# Design review: an antibody Fv against a helix-turn-helix protein

The target is a helix-turn-helix protein from Pseudomonadota, possibly one domain of a longer chain. Its site spans helices and adjoining loops, mixing hydrophobic and charged side chains with exposed backbone. All structures and binding effects described here are computed predictions, not laboratory measurements.

Target sequence: MEYDKDEFDNVTIPFEVVKIKLEQNINSLGAWRIYRNLSQQEVAEKTGLSQSAISQAERKGNRPQKRTREKLAKIYGCTPEQLAV

Starting design: VH: QVQLQESGPGLVKPSETLSLTCTVSGYSISSKYAWGWIRQPPGKGLEWIGSILHSGYASYNPSLKTRVTISVDTSKNQFSLKLSSVTAADTAVYYCARRPLDFGLISEEEREDANIWGQGTMVTVSS VL: QSALTQPPSASGSPGQSVTISCTGTSSDVGGRGYVSWYQQHPGKAPKLMIYEDSKRLSGVPDRFSGSKSGNTASLTVSGLQAEDEADYYCSSLAGYLQLVFGGGTKLTVL

The predicted pose of the binder on its target:
């Protein structure tokens, strides 16, 4: 599922997430995990995914599927849209 | 005006399960907040028990984790605490409370009432 | 989880300043753990005063100030008044959705 510009026009995220995203050169998924002070292993355990799958999903340029964003939003306490920007 | 109110038995026998409900009024339980339980033994300090998100994702104090379950029921606008195998050491005032996950994402007006505690309920563990 | 370390008591005369410390570790106060400060009068629930280390909630007098350096956070109450006599607790995140409280400080106004 590709992102839609209008879907994300009104999304706000914490400044620290933006800072982590830029400093770590990762996508929003990884930035939110770091912001929430979770390791990739902890997220893997909570999702049933492998740590390598989490790492690949967090690489800059990857556009995680809406299904994946919905799953992680439940853990991170945010919206799926906040994980895509 | 948002209010949180604890309810449940004030007396629990040793080895049984302590069960409390927090009823939320004036606000529908949402993903903006963590919904938590905190206790305070008489004359002592605050101890965080655990918190739950609207999604059902919960986190617990490691020292209590094996005995604690927190649940949320959005249709009743309630969240609950169960603490199993209680002893006299579990005698305390129990508070429910909410706190924002991200203060920066709520408006300045909303921040005034963002952290809300119930008035607390005393639970005594005694035979 | 170890409680954050606070002095068990503090005191000052009206009009003076009192500082209450809150010491944790690099995993909480010294890390990504935002520090909050709560005031609790006898028989009442705690009331949040300071969030995100140093930000005051609406209605909290500016004589209450929070700061953080390294693994130690501080609450300073200047211009001490009789109604400031209460118990004060710090808290910090110690991992995702993991909270830890300090042991509490009884502030006496002399």
């Amino acid at each position: 599922m590709e992102y839609d510009k209008d879907e994300f026009d009104n999304v706000t995220i914490p400044f620290e997430v933006v800072k982590i995203k830029l400093e770590q050169n990762i996508n929003s998924l990884g930035a939110w995990r770091i912001y929430r002070n979770l390791s990739q292993q902890e997220v893997a355990e909570k999702t049933g995914l492998s740590q390598s799958a989490i790492s690949q999903a967090e690489r800059k340029g990857n556009r995680p599927q809406k299904r994946t964003r919905e799953k992680l939003a439940k853990i991170y306490g945010c919206t799926p849209e906040q994980l895509a920007v | 005006q948002v209010q949180l109110q604890e309810s449940g038995p004030g007396l629990v026998k040793p080895s049984e399960t302590l069960s409390l409900t927090c009823t939320v009024s004036g606000y529908s339980i949402s993903s903006k907040y963590a919904w938590g339980w905190i206790r305070q033994p008489p004359g002592k300090g605050l101890e965080w028990i655990g918190s739950i998100l609207h999604s059902g994702y919960a986190s617990y104090n490691p020292s209590l984790k094996t005995r604690v379950t927190i649940s949320v029921d959005t249709s009743k606008n309630q969240f609950s605490l169960k603490l199993s195998s209680v002893t006299a050491a579990d005698t305390a005032v129990y508070y429910c409370a909410r706190r924002p996950l991200d203060f920066g994402l709520i408006s300045e007006e909303e921040r005034e009432d963002a952290n809300i505690w119930g008035q607390g309920t005393m639970v005594t563990v005694s035979s | 989880q170890s409680a954050l370390t606070q002095p068990p008591s503090a005191s000052g005369s009206p009009g003076q300043s009192v500082t209450i410390s809150c010491t944790g570790t690099s995993s909480d106060v010294g890390g990504r753990g935002y520090v909050s400060w709560y005031q609790q009068h006898p028989g009442k629930a705690p009331k949040l005063m300071i969030y995100e280390d140093s930000k005051r909630l609406s209605g909290v007098p500016d004589r209450f100030s929070g700061s953080k350096s390294g693994n130690t956070a501080s609450l300073t109450v200047s211009g001490l008044q009789a109604e400031d006599e209460a118990d004060y607790y710090c808290s910090s995140l110690a991992g995702y959705l993991q909270l830890v409280f300090g042991g509490g400080t009884k502030l006496t106004v002399l």

Numbering is sequential along each chain, rather than by an antibody scheme. Each mutant is built from and compared with the reference, the best design so far.

## Mutant 1

Heavy-chain Phe103 goes to Asn, light-chain Leu57 to Pro and light-chain Gly95 to Asn. Only the glycine reaches the target, grazing Asn37. Predicted binding is improved, and this mutant becomes the reference.

In CDR-H3, Asn103 rests against target Trp32 and hydrogen-bonds to the Gly77 backbone, while its own backbone bonds to Gln82. Heavy-chain Asp102 trades its salt bridge with target Arg36 for backbone hydrogen bonds. Neither new light-chain residue makes a lasting contact, so Asn103 is a plausible, though unisolated, contributor.

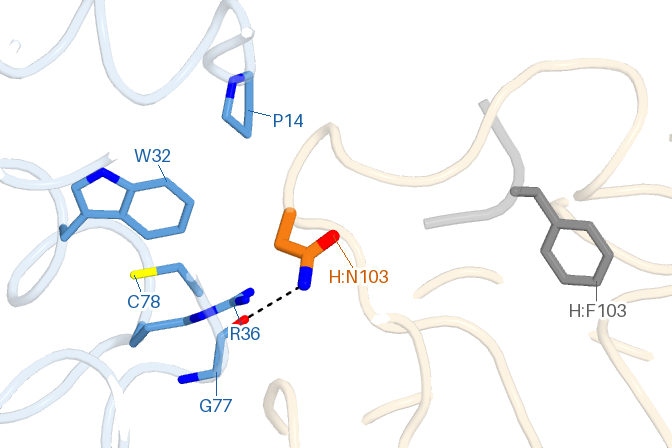
Heavy-chain Phe103 (gray, overlaid on the new pose) to Asn (orange), with target residues including Trp32 and Gly77 in blue. Only one of the repeated predictions is pictured each time, with dashes for its possible hydrogen bonds; some don't hold up in repeat predictions, and the text doesn't count them.

## Mutant 2

Heavy-chain Ser55 goes to Gly and Asn103 back to Phe. The serine, in CDR-H2, touches target Lys74 and bonds to its backbone; the asparagine contacts target Trp32, Gly77 and Gln82. The pair is predicted to destabilize the complex severely.

No reliable binding arrangement emerges. Since the starting design accommodates Phe103, losing the serine's hydrogen bond may matter.

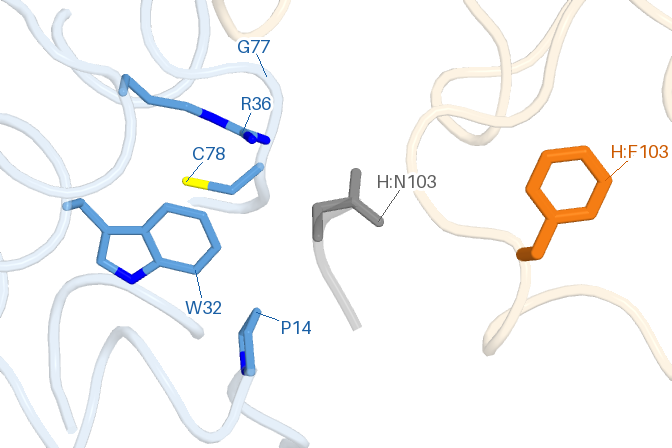
Heavy-chain Asn103 to Phe, overlaid on the reference pose near target Trp32 and Gly77.

## Mutant 3

Heavy-chain Asn103 goes to Gly, with light-chain Tyr96 to Ile and Leu97 to Tyr in CDR-L3. The asparagine lies against target Trp32. Tyr96 touches target Arg36 and Tyr76 and bonds to the Ile75 backbone, while Leu97 has no stable partner. These substitutions are predicted to boost binding and are carried forward.

Gly103 keeps the backbone bond to target Gln82. Ile96 nestles among target Arg36, Leu38 and Tyr76, pairing backbones with Arg36. Tyr97 reaches target Leu38 and Lys46 and takes over the Ile75 bond. Heavy-chain Ala58 and Ser59 also gain bonds to target Lys46. The benefit may come from two light-chain residues engaging where one did before.

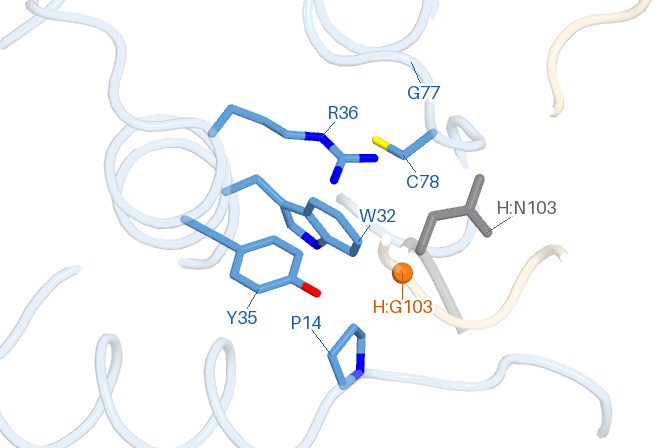
Heavy-chain Asn103 to Gly, near target Trp32, Tyr35 and Gly77.

## Mutant 4

Heavy-chain Tyr57 goes to Leu, Ser59 to Ala and Leu105 to Met. The tyrosine lies across target Lys46, Lys74 and Ile75, the serine bonds to Lys46, and the leucine grazes Gly77. Predicted binding is sharply reduced.

The new contacts are uncertain, but leucine probably cannot cover the lysines' hydrocarbon stems as an aromatic ring does.

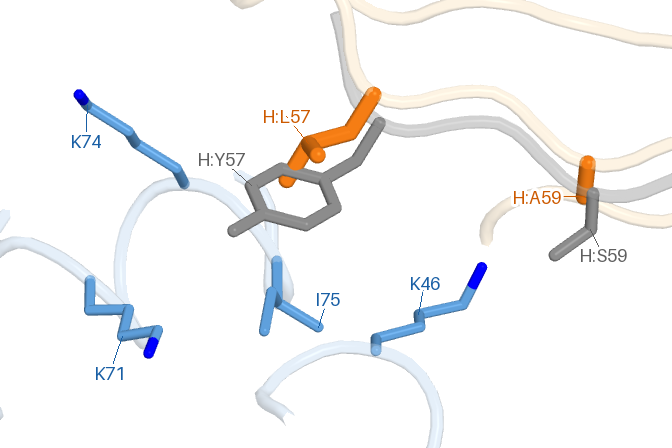
Heavy-chain Tyr57 to Leu and Ser59 to Ala, near target Lys46, Lys74 and Ile75.

## Mutant 5

Heavy-chain Ser31 goes to Trp, Leu53 to Asp and Tyr57 to Asp. The serine brushes target Gly77, the leucine brushes Lys74, Ile75 and Gly77, and the tyrosine covers Lys46, Lys74 and Ile75. The combination is predicted to diminish binding greatly.

The Fv cannot be placed with confidence. Negative charge near the lysines may be a poor replacement for nonpolar contact.

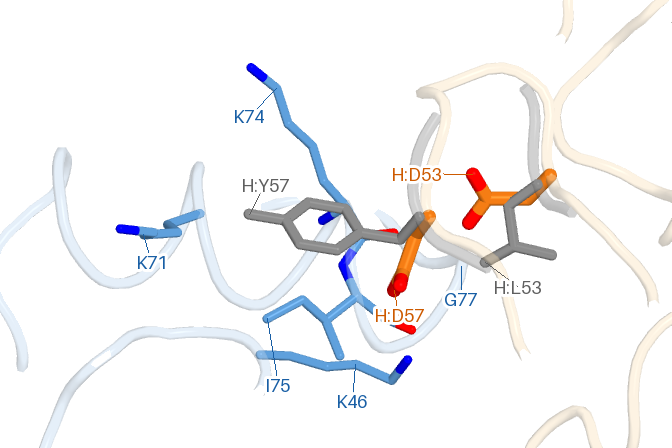
Heavy-chain Tyr57 to Asp and Leu53 to Asp, overlaid on the reference pose near target Lys46, Lys74 and Ile75.

## Mutant 6

Heavy-chain Ser59, hydrogen-bonded to target Lys46, goes to Asp. Light-chain Ala94, whose backbone bonds to target Asn37, goes to Val. The pair is predicted to stabilize the complex and joins the reference.

Asp59 only skims the lysine, Val94 keeps the backbone bond, and light-chain Arg32 gains contact with target Ile34. Attraction between aspartate and lysine could help, but the contacts do not clearly explain the gain.

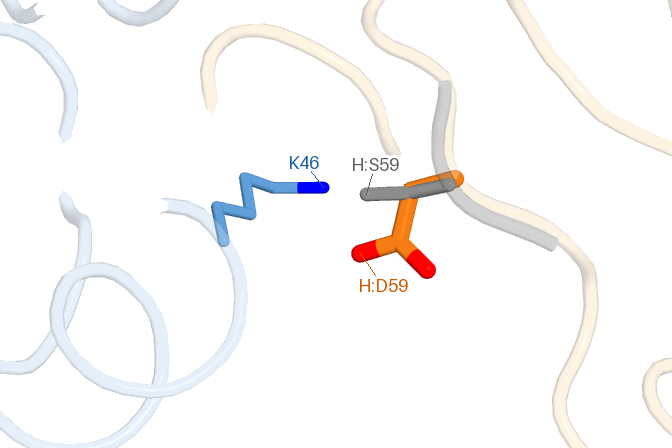
Heavy-chain Ser59 to Asp, beside target Lys46.

## Mutant 7

Heavy-chain Ser55 goes to Glu, with light-chain Asn95 to Lys and Tyr97 to Met. The serine and tyrosine bond to the target backbone at Lys74 and Ile75, respectively; the asparagine now sits against target Asn37 and Leu38. Predicted binding is much reduced.

No dependable pose results, possibly because both side chains that grip this stretch of backbone are gone.

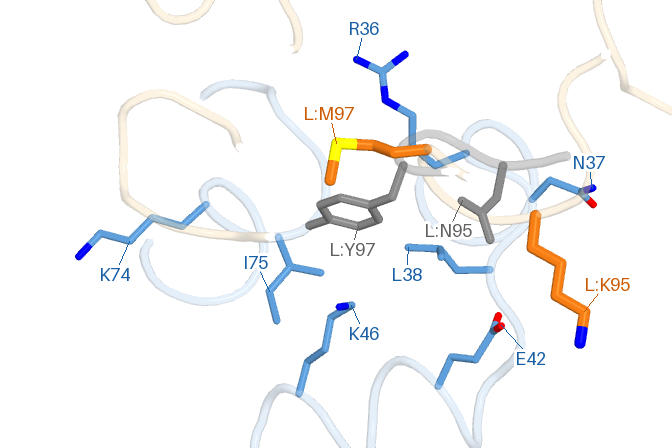
Light-chain Tyr97 to Met and Asn95 to Lys, overlaid on the reference pose near target Asn37, Leu38 and Ile75.

## Mutant 8

Heavy-chain Leu101, resting on target Gly77, goes to Gln. Light-chain Ile96, set among target Arg36, Leu38 and Tyr76, goes to Glu. Together they are predicted to destabilize the complex strongly.

The interface is unresolved. Both substitutions put polar groups where hydrocarbon meets the target, which probably carries a cost in shedding water.

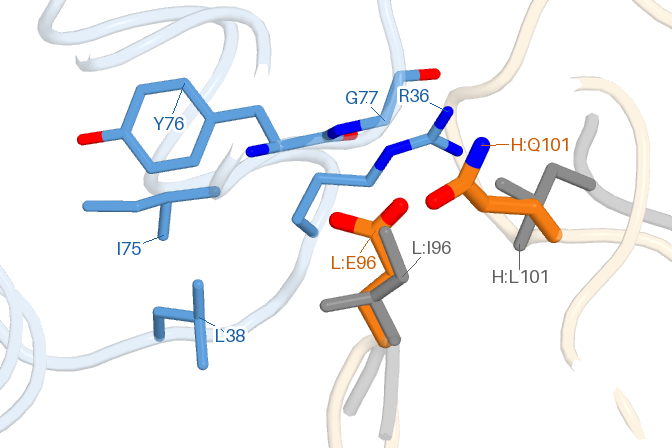
Light-chain Ile96 to Glu and heavy-chain Leu101 to Gln, overlaid on the reference pose near target Leu38, Tyr76 and Gly77.

## Mutant 9

Heavy-chain Gly103 returns to Phe and light-chain Ile96 to Tyr. The glycine bonds to target Gln82, and the isoleucine contacts target Arg36, Leu38 and Tyr76. The reversions are predicted to diminish binding steeply.

No trustworthy arrangement is found. Both aromatics occur in the starting design, so context may be responsible, perhaps crowding beside light-chain Tyr97.

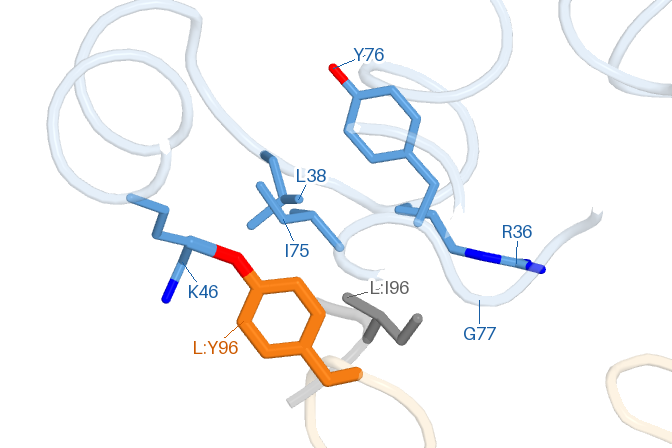
Light-chain Ile96 to Tyr, near target Arg36, Leu38 and Tyr76.

## Mutant 10

Heavy-chain Leu101 goes to Ser, Asp102 to Glu and Gly103 to Ser. The leucine touches target Gly77, the aspartate bonds to Tyr35 and Arg36, and the glycine bonds to Gln82. Predicted binding is greatly reduced.

Ser101 and Glu102 hold no persistent contact, and Ser103 merely grazes target Tyr35. Light-chain Ile96 also loses target Leu38 and Tyr76, suggesting that CDR-H3 helps seat both chains.

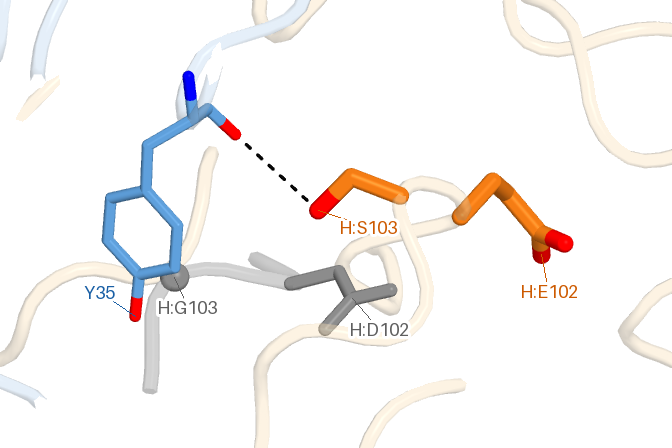
Heavy-chain Asp102 to Glu and Gly103 to Ser near target Tyr35, with the reference overlaid on the new pose.

## Mutant 11

Heavy-chain Leu53 goes to Tyr and Gly103 to Thr, with light-chain Ile96 to Phe. The leucine skims target Lys74, Ile75 and Gly77, the glycine bonds to Gln82, and the isoleucine meets Arg36, Leu38 and Tyr76. This set is predicted to destabilize the complex severely.

Its geometry is uncertain. As in mutant 9, a ring at light-chain position 96 may fit poorly beside Tyr97.

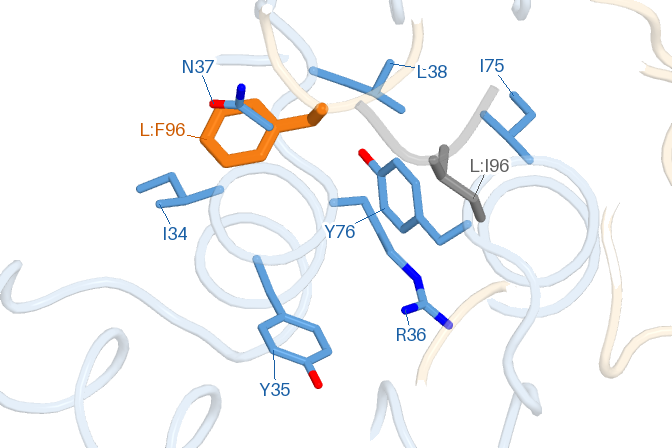
Light-chain Ile96 to Phe, overlaid on the reference pose near target Arg36, Leu38 and Tyr76.

## Mutant 12

Heavy-chain Tyr57, spanning target Lys46, Lys74 and Ile75, goes to Leu. Light-chain Asn95, against target Asn37 and Leu38, goes to Asp. Predicted binding is reduced by a wide margin.

No credible pose is obtained. Sharing Tyr57 to Leu with mutant 4 strengthens the case for the ring, although the added charge could also hurt.

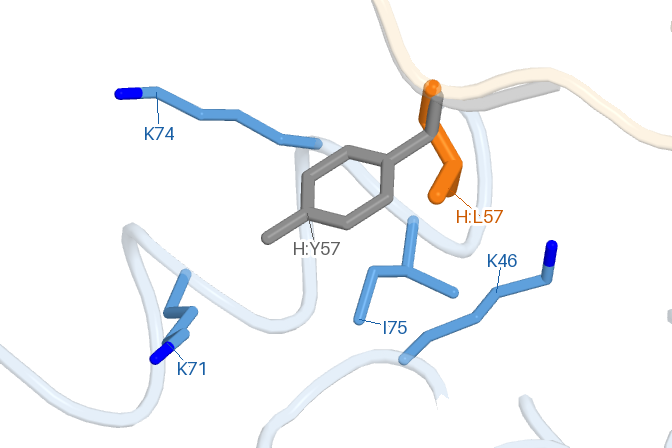
Heavy-chain Tyr57 to Leu, overlaid on the reference pose near target Lys46, Lys74 and Ile75.

## Mutant 13

Heavy-chain Tyr57 goes to Glu, Asp59 to Leu and Leu101 to Val. The first two meet the target around Lys46, the third at Gly77. The substitutions are predicted to diminish binding drastically.

Contacts cannot be assigned, but again an acid may be unable to replace the tyrosine's broad surface.

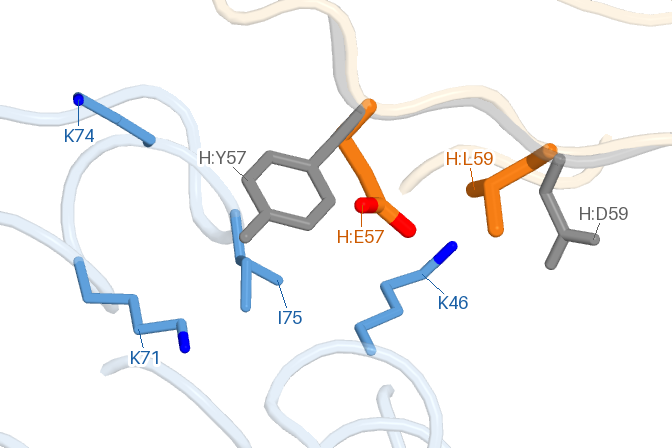
Heavy-chain Tyr57 to Glu and Asp59 to Leu, overlaid on the reference pose near target Lys46 and Lys74.

## Mutant 14

Heavy-chain Ala58 goes to Asp and Gly104 to Leu, with light-chain Arg32 to Tyr. The alanine's backbone bonds to target Lys46, and the glycine brushes Thr12, Pro14 and Gln82. The arginine, in CDR-L1, forms a salt bridge with target Glu16 and lies against Ile20, Ile34 and Tyr35. Predicted binding is heavily reduced.

The Fv has no well-defined placement. Tyrosine cannot preserve the salt bridge, a likely cost, though either heavy-chain substitution may contribute.

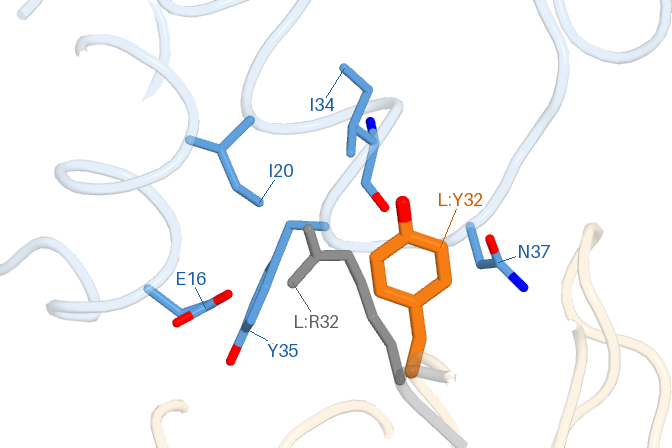
Light-chain Arg32 to Tyr, overlaid on the reference pose near target Glu16, Ile20 and Ile34.

## Mutant 15

Heavy-chain Gly103, bonded to target Gln82, goes to Tyr, and heavy-chain Leu105, now against target Thr79, goes to Gln. Predicted binding is essentially unchanged, so the reference stays.

Tyr103 finds no stable partner, and Gln105 lightly touches target Thr12 and Gln82. Heavy-chain Asp102 swaps its backbone bond to target Arg36 for a salt bridge, perhaps offsetting the losses. Bulk at position 103 can apparently be tolerated.

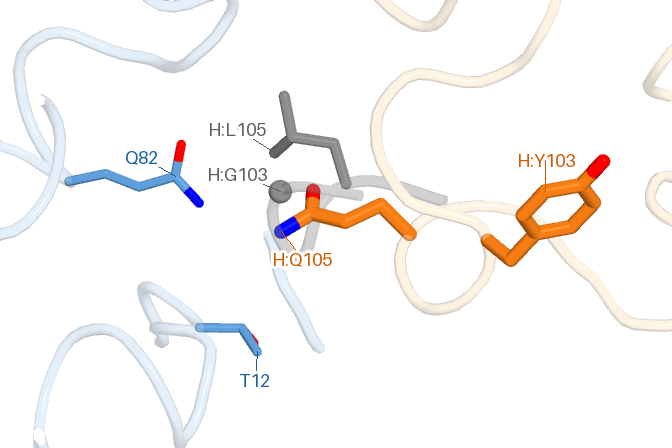
Heavy-chain Gly103 to Tyr and Leu105 to Gln near target Thr12 and Gln82, with the reference overlaid on the new pose.

## The best design and what the predictions favor

Mutant 6 is the best overall, with predicted binding greatly improved over the start. It carries heavy-chain Asp59 and Gly103, and light-chain Pro57, Val94, Asn95, Ile96 and Tyr97.

Final design: VH: QVQLQESGPGLVKPSETLSLTCTVSGYSISSKYAWGWIRQPPGKGLEWIGSILHSGYADYNPSLKTRVTISVDTSKNQFSLKLSSVTAADTAVYYCARRPLDGGLISEEEREDANIWGQGTMVTVSS VL: QSALTQPPSASGSPGQSVTISCTGTSSDVGGRGYVSWYQQHPGKAPKLMIYEDSKRPSGVPDRFSGSKSGNTASLTVSGLQAEDEADYYCSSLVNIYQLVFGGGTKLTVL

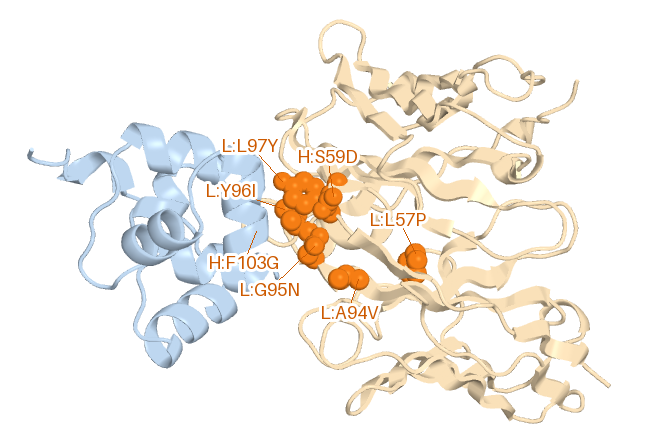
The final complex, with the target pale blue, the binder pale orange and side chains that differ from the start as orange spheres.

Every mutant combines substitutions, so individual preferences are inferred. On the light chain, the predictions favor Arg32 opposite target Glu16, neutral Asn95 beside target Asn37, aliphatic Ile96 against target Leu38 and Tyr76, and Tyr97 bonding to the target Ile75 backbone.

On the heavy chain, they favor a small hydroxyl at 55 for the target Lys74 backbone, an aromatic ring at 57 across target Lys46 and Lys74, hydrophobic Leu101 over target Gly77, and Asp102 bonding to target Tyr35 and Arg36. Positions 103 and 105 appear to allow some variation.

The predictions argue against replacing heavy-chain Tyr57 with leucine or an acid, making heavy-chain Leu101 polar, removing the charge of light-chain Arg32, or placing an acid or a ring at light-chain position 96 beside Tyr97.